How does a binder grip a surface where oily side chains sit among acids and bases? It has to cover the nonpolar groups without stranding a charge away from water. That is the problem posed by this site on a bacterial DUF2288 domain-containing protein, and our binder is a nanobody.

The target: MPDLRAELIANLDESEWEWLIPHVKRDAVILVTPKLNLLDVGIAIAGDKISEVQQWIDQQLLAKPSTVQLGEWNANPNKRFSTLIIQPYVLIQEIPTTSE

The starting nanobody: QVQLVESGGGLVQAGGSLRLSCAASGFDPDIFLMAWFRRAPGKEREFVAAIMLRAGSTYYADSVKGRFTISRDHAKNTVSLQMNSLRPEDTAVYYCAAMLPGPLKGGGPNEFAYWGQGTRVTVSA

This is the structural model for those sequences.
Amino acid sequence: MPDLRAELIANLDESEWEWLIPHVKRDAVILVTPKLNLLDVGIAIAGDKISEVQQWIDQQLLAKPSTVQLGEWNANPNKRFSTLIIQPYVLIQEIPTTSE
Amino acid sequence: QVQLVESGGGLVQAGGSLRLSCAASGFDPDIFLMAWFRRAPGKEREFVAAIMLRAGSTYYADSVKGRFTISRDHAKNTVSLQMNSLRPEDTAVYYCAAMLPGPLKGGGPNEFAYWGQGTRVTVSA
């Protein structure tokens, strides 16, 4: 029997910053710390695990991109991110440059 | 055209281990995720594990979490599945698959564009 994790695999993607800009403009982008598994976060949001998600926000493990980050990424629009779409949100994680 | 070839299947007793490998011949730079699926007799194909090739992040079906480990060899463009604590219900043909990017590039849903022919794993009681 498929589980929710397996169903959400198709929502994983790898995107360039340029492609994410429209979603920033609609205030839908959530930056996920490398300490968390992107799919675990997506499952919690999709499952309405309000307390768990709030705890991550309080610990700054989930956040909107900062103004400084936006400036840096706008200067390098080819920067790549792991992404997971959980409507209406787009969850993103930076890909470490040394993990190529 | 990318072709995926699995190896490492066989017969093993319950509680034992096997290591599957998936080798890619050819190159598609848009592939960002590789995964293992399996099909048991009389059942639909099911997701087992996945790895994002550049990010290194791994994902597992609940049924295999803690027992199976997916990993990659950057130099050889290969992905492996270490299967420990095997059970008879893990008996299946295991398939390697590769995913191409989708909706954030405006190309529609993500899909597994490349599939291997499968390798048979049999776990005896």

Numbering runs sequentially along each chain, with no antibody scheme. All structures and binding effects here are computed, not measured, and may be mistaken.

At the outset, the nanobody's binding loops, CDR1, CDR2 and CDR3, meet a target helix bearing I9 and strands bearing L12, D13, E14 and S82, with some help from its framework. Each round alters the best design so far and is judged against it, and only an improvement is carried forward.

Problem: How would you characterise the predicted outcome of F112Y, in CDR3?

Solution: Greatly impaired binding is predicted. Binder F112 rests against target I9, whereas the tyrosine variant cannot be placed reliably. The added hydroxyl may be costly to bury beside a side chain that offers no hydrogen bond.

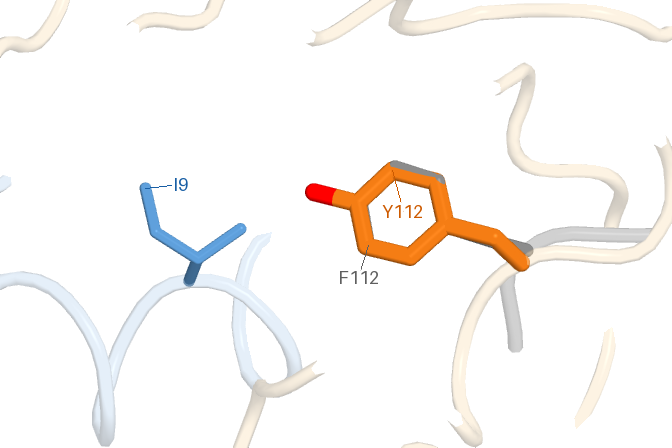
F112Y beside target I9, overlaid on the earlier pose, with the old side chain gray, the new one orange and target residues blue. Dashes in these pictures mark polar contacts in a single prediction; the text goes by what most predictions agree on, which may be fewer bonds.

Problem: Is L33K, in CDR1, expected to improve binding, or is it a liability?

Solution: It is predicted to be a serious liability. The leucine only grazes target L12, yet lysine leaves no dependable binding arrangement. Perhaps a charge is unwelcome on this nonpolar edge, or the leucine supports the nanobody's own loops.

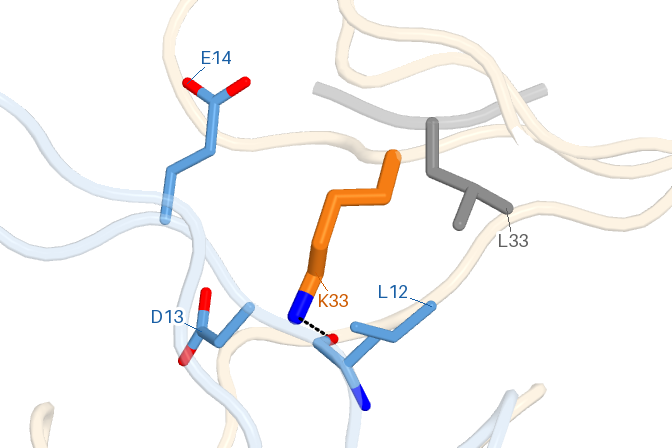
L33K with target L12, D13 and E14.

Problem: I'm curious: does M52G, in CDR2, leave the target bound more firmly in the model?

Solution: No, far less firmly, by prediction. Methionine lies against target S82, and with glycine no convincing complex emerges. Removing the side chain plausibly leaves a gap and loosens the loop.

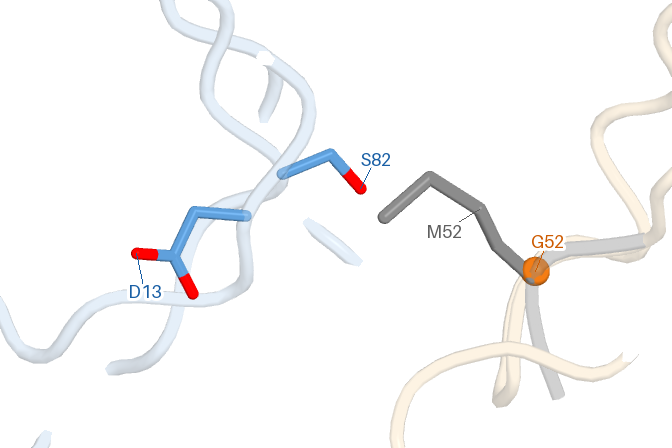
M52G overlaid on the earlier pose, near target D13 and S82.

Problem: What binding outcome would you predict for N110F, in CDR3?

Solution: Essentially unchanged binding is computed, so asparagine stays. Its hydrogen bond to the backbone of target L12 goes, and phenylalanine finds no lasting partner. New contacts may compensate: binder L33 meets target L12, and binder L104 makes a backbone hydrogen bond to target D13.

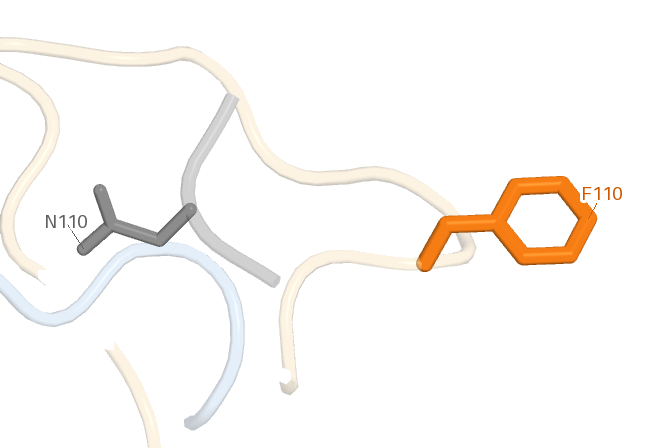
N110F with the old binder overlaid on the new pose, and no target residue near enough to draw.

Problem: Does R54T, in CDR2, help predicted binding or harm it?

Solution: It harms predicted binding badly. Arginine lies along target E14 and forms a salt bridge with it, while the threonine variant has no trustworthy placement. That bridge, beyond a short neutral side chain, seems to outweigh any repulsion from nearby target R80.

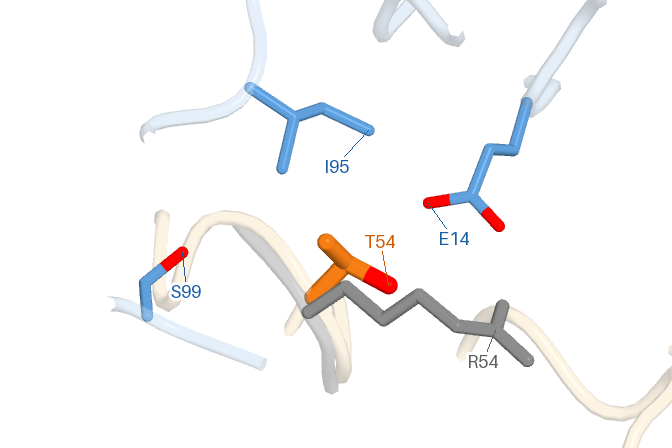
R54T overlaid on the earlier pose, with target E14, I95 and S99.

Problem: Would you expect F32R, in CDR1, to hold the target more firmly than the best design so far?

Solution: No, about as firmly in the model, and it is not kept. Phenylalanine covers target L12, D13 and E14, whereas arginine concentrates on D13 with a salt bridge. The nanobody shifts, bringing its L33 to target I9 and its M52 and N110 to target D13. Broad coverage appears to be traded evenly for charge pairing and rearranged contacts.

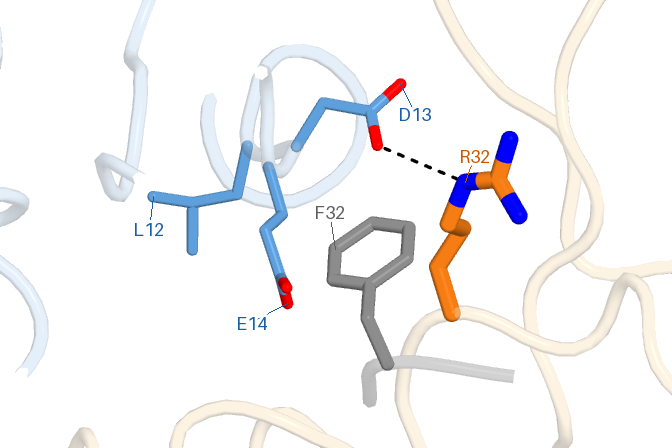
F32R with target L12, D13 and E14.

Problem: How would you describe the modelled effect of L104Y, in CDR3?

Solution: Severely impaired binding is predicted. Leucine nestles among target S15, H23, T83 and I85, but with tyrosine the complex becomes uncertain. A longer, rigid ring probably fits this space poorly.

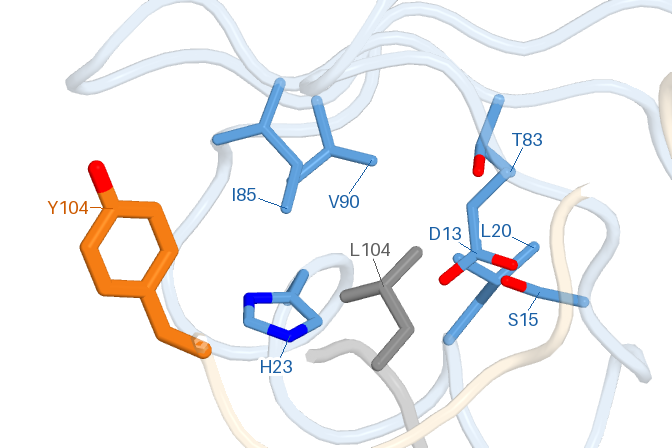
L104Y overlaid on the earlier pose, among target residues including S15, H23, T83 and I85.

Problem: Is M52V, in CDR2, a predicted asset or a liability?

Solution: A large liability, as computed. Methionine reaches target S82, while the valine variant finds no reliable seat. Since glycine also fails, the position may need methionine's length and flexibility, which nonpolar character alone cannot replace.

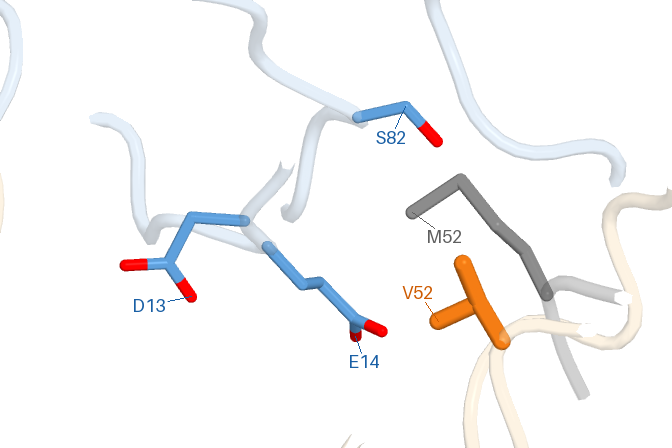
M52V with target D13, E14 and S82.

Problem: I'd value your view: does G102N, in CDR3, tighten the modelled hold on the target?

Solution: Yes, the predicted hold is firmer, and G102N is carried forward. Glycine merely brushes target D13, whereas asparagine makes a backbone hydrogen bond to it, perhaps by favoring a different loop shape. Binder K105 gains a salt bridge with D13 and binder L33 settles against target L12, although binder N110 loses its bond to the L12 backbone.

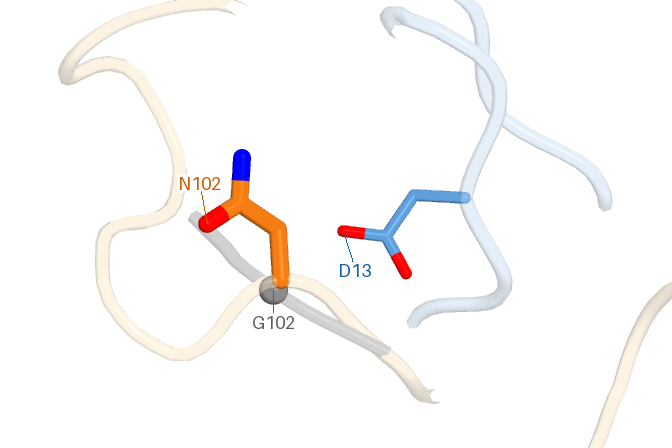
G102N beside target D13.

Problem: How would you characterise predicted binding after P101R, in CDR3?

Solution: Improved binding is predicted, and P101R joins G102N. Proline hardly reaches target D13. Arginine lies against target E14 and R80, hydrogen bonds to the E14 backbone and forms a salt bridge with target E16. These gains apparently outweigh the like charge of R80 and the contacts lost between binder L33 and target L12, and binder K105 and target W19.

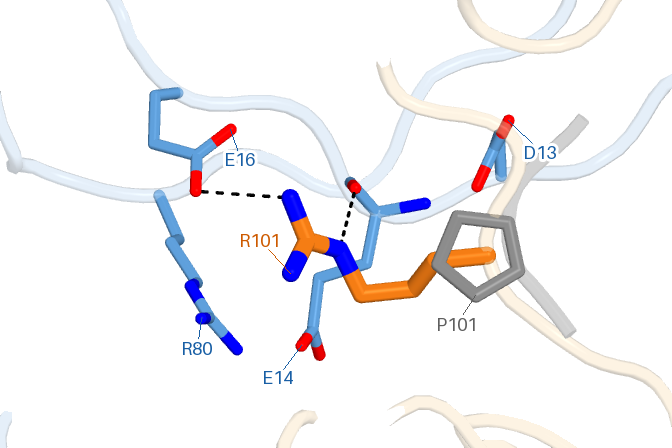
P101R with target D13, E14, E16 and R80.

Problem: Does Y59D, in CDR2, improve computed binding, or work against it?

Solution: It works strongly against computed binding. Tyrosine spans target I9, L12, N37 and L39, and aspartate yields no credible complex. A small charged group is presumably a poor cover for this largely oily patch.

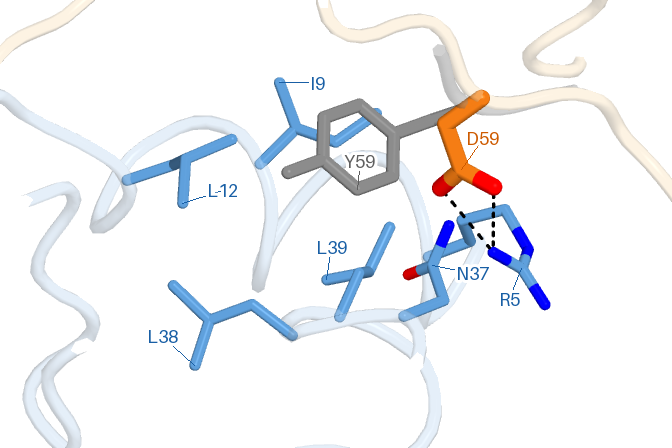
Y59D among target residues including I9, L12, N37 and L39.

Problem: Do you think N102H, in CDR3, binds the target more firmly in the model?

Solution: No, just about as firmly, by prediction, so N102 remains. Either residue makes the backbone hydrogen bond to target D13, which may explain the tolerance here. Binder L104 gains contact with target I85, without evident benefit.

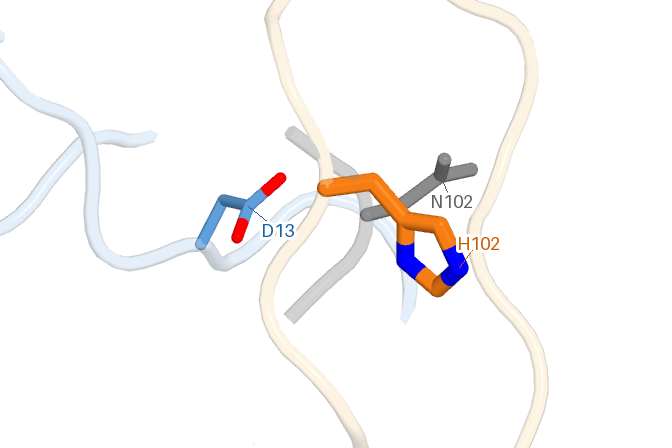
N102H beside target D13.

Problem: What is the predicted binding outcome of K105L, in CDR3?

Solution: Binding is predicted to improve, and K105L is kept alongside P101R+G102N. By this stage the lysine only skims target I85, whereas leucine fits against target D13, S15, W19, L20 and H23. Covering the nonpolar W19 and L20 is a likely source of the gain. Binder L33 also returns to target L12, and binder N110 hydrogen bonds to target D13 and the L12 backbone.

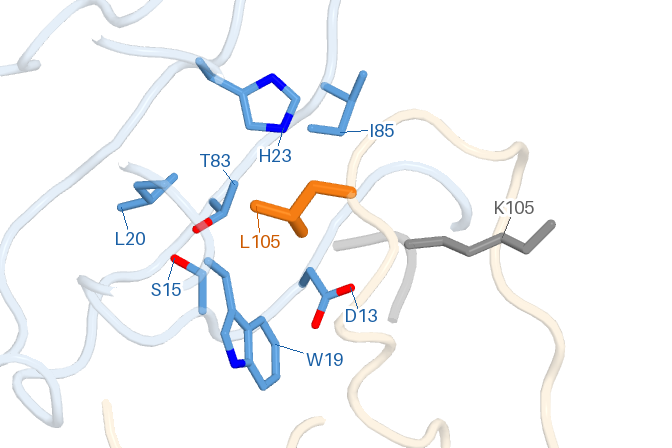
K105L among target residues including S15, W19, L20 and H23.

Problem: With L105 in the binder, is N102H a predicted improvement or a liability?

Solution: It is now a major predicted liability. The backbone bond to target D13 survives, but binder L33, P103 and L105 lose contact with target L12, W19 and D13, respectively. The newly seated loop may have less room for histidine. A change that is neutral in one design need not be neutral in the next.

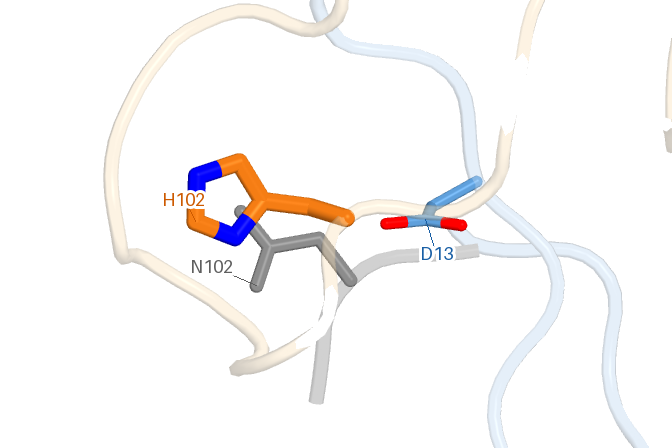
N102H with target D13.

Problem: I wonder, does Y59H, in CDR2, give a firmer predicted grip than the best design so far?

Solution: No, the predicted grip is much weaker. Histidine still touches target I9 and L39 and hydrogen bonds to N37, but gives up L12, while binder L105 loses target S15 and H23. Taken with Y59D, this suggests that the patch needs tyrosine's broad ring more than a smaller polar partner.

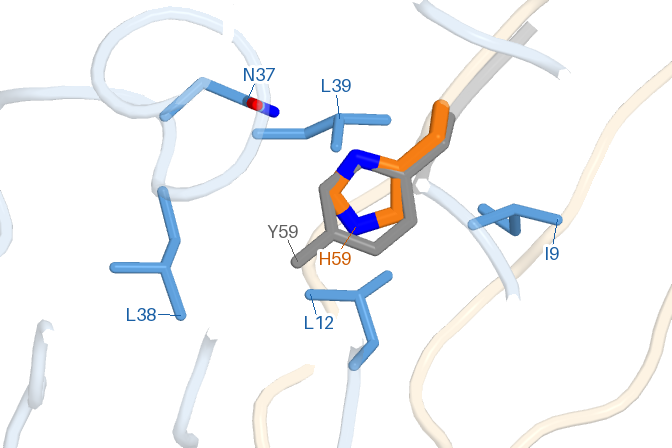
Y59H with target I9, L12, N37, L38 and L39.

Problem: How would you sum up the computed effect of P109F, in CDR3?

Solution: Sharply impaired binding is computed. Proline sits on target A10, and phenylalanine keeps no stable contact. Binder Y59 loses target I9, and binder R101 loses its packing against target E14 and its bridge to E16, though binder K65 gains a salt bridge with target D40. Proline's rigidity may help align the wider interface.

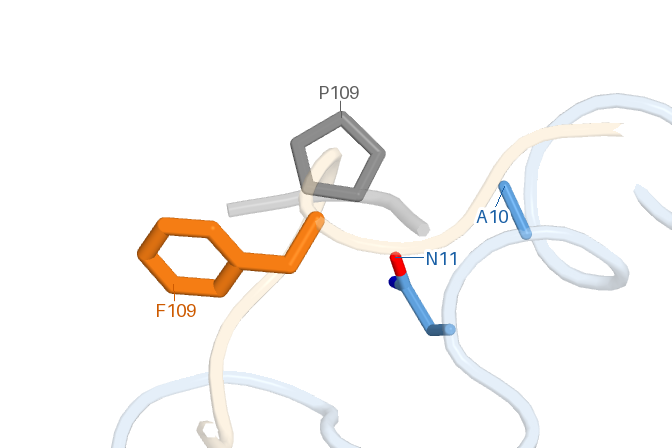
P109F near target A10 and N11.

Problem: Should we expect R101F, in CDR3, to aid binding or hinder it?

Solution: It is expected to hinder binding greatly. Like arginine, phenylalanine touches target E14 and W19, and it avoids the like charge near target R80. But it cannot supply the E16 salt bridge or the E14 backbone hydrogen bond, and binder L105 loses target H23. Arginine's value therefore seems to lie in its polar tip.

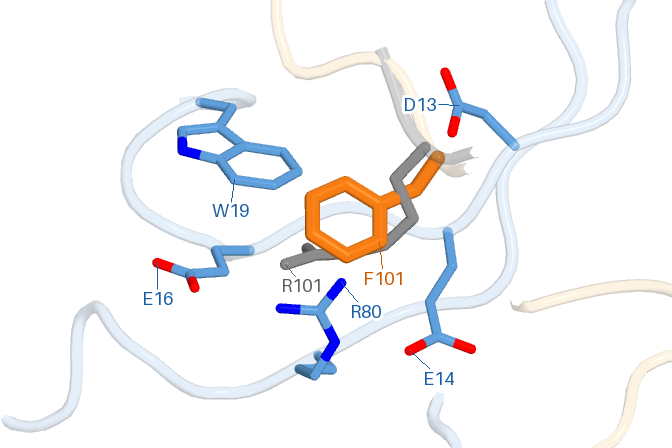
R101F with target D13, E14, E16, W19 and R80.

Problem: What is your guess: with the present CDR3, does M52G leave the target more firmly bound in the model?

Solution: No, much less firmly, the model says. Without methionine against target S82, the nanobody again lacks a well-defined position. The CDR3 gains apparently cannot replace this CDR2 support.

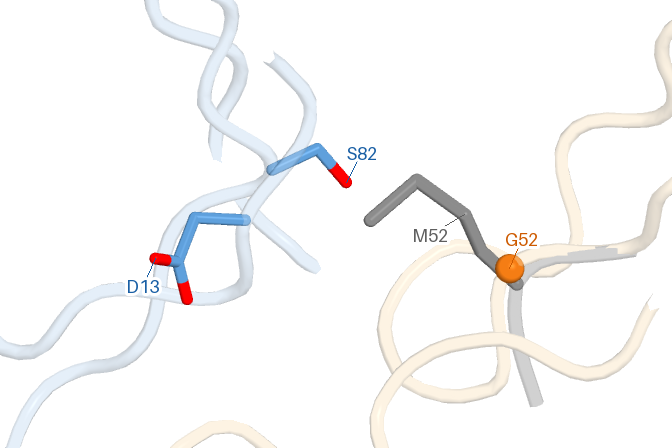
M52G overlaid on the earlier pose, with target D13 and S82.

Problem: How would you characterise the predicted outcome of M99W, in CDR3?

Solution: Heavily impaired binding is predicted. Methionine lightly touches target I9, A10 and L12. Tryptophan presses on I9, but binder R101 and P103 both lose target W19, and binder L105 loses target S15. The bulky ring may win its local contact by displacing the rest of the loop.

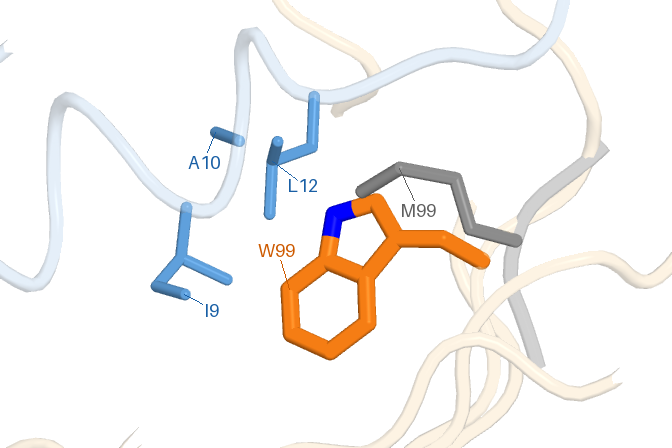
M99W with target I9, A10 and L12.

The best design overall is P101R+G102N+K105L, which has a confidently modelled interface and is predicted to bind far better than the starting nanobody.

Its sequence: QVQLVESGGGLVQAGGSLRLSCAASGFDPDIFLMAWFRRAPGKEREFVAAIMLRAGSTYYADSVKGRFTISRDHAKNTVSLQMNSLRPEDTAVYYCAAMLRNPLLGGGPNEFAYWGQGTRVTVSA

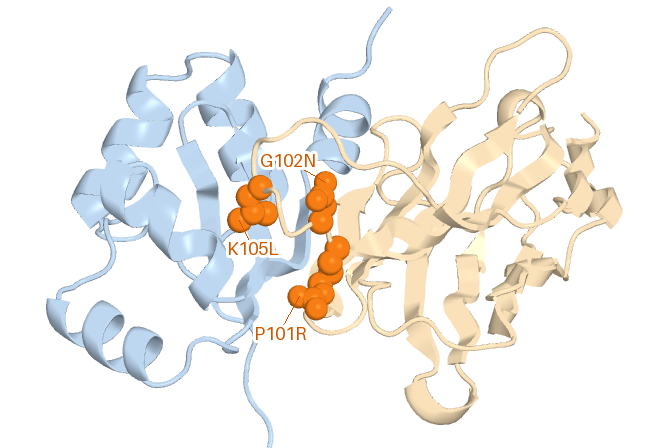
The whole final complex, with the target pale blue, the binder pale orange and the side chains of P101R+G102N+K105L as orange spheres.

So what does this target want? The predictions favor nonpolar cover for its oily surfaces. Binder F47, Y59 and F112 gather around target I9, binder F32, L33 and Y59 cover target L12, and a leucine at binder position 105 meets target W19 and L20. A long, flexible M52 against target S82 and a compact P109 on target A10 appear to support that fit.

Along the target's acidic strand, the predictions favor positive charge and hydrogen bonds. Arginines at binder positions 54 and 101 pair with target E14 and E16, respectively, even with target R80 close by, while binder N102 and N110 hydrogen bond to target D13. A new salt bridge is no guarantee, however, as the neutral F32R shows.

The predictions disfavor adding charge or polarity at binder positions 33, 59 and 112, shortening M52, and replacing either arginine with the neutral residues tried. They also disfavor large aromatic rings at 99 and 109, tyrosine at 104 in the starting loop, and histidine at 102 once L105 is present. What they reward is a side chain that suits its own patch while leaving most neighboring contacts in place.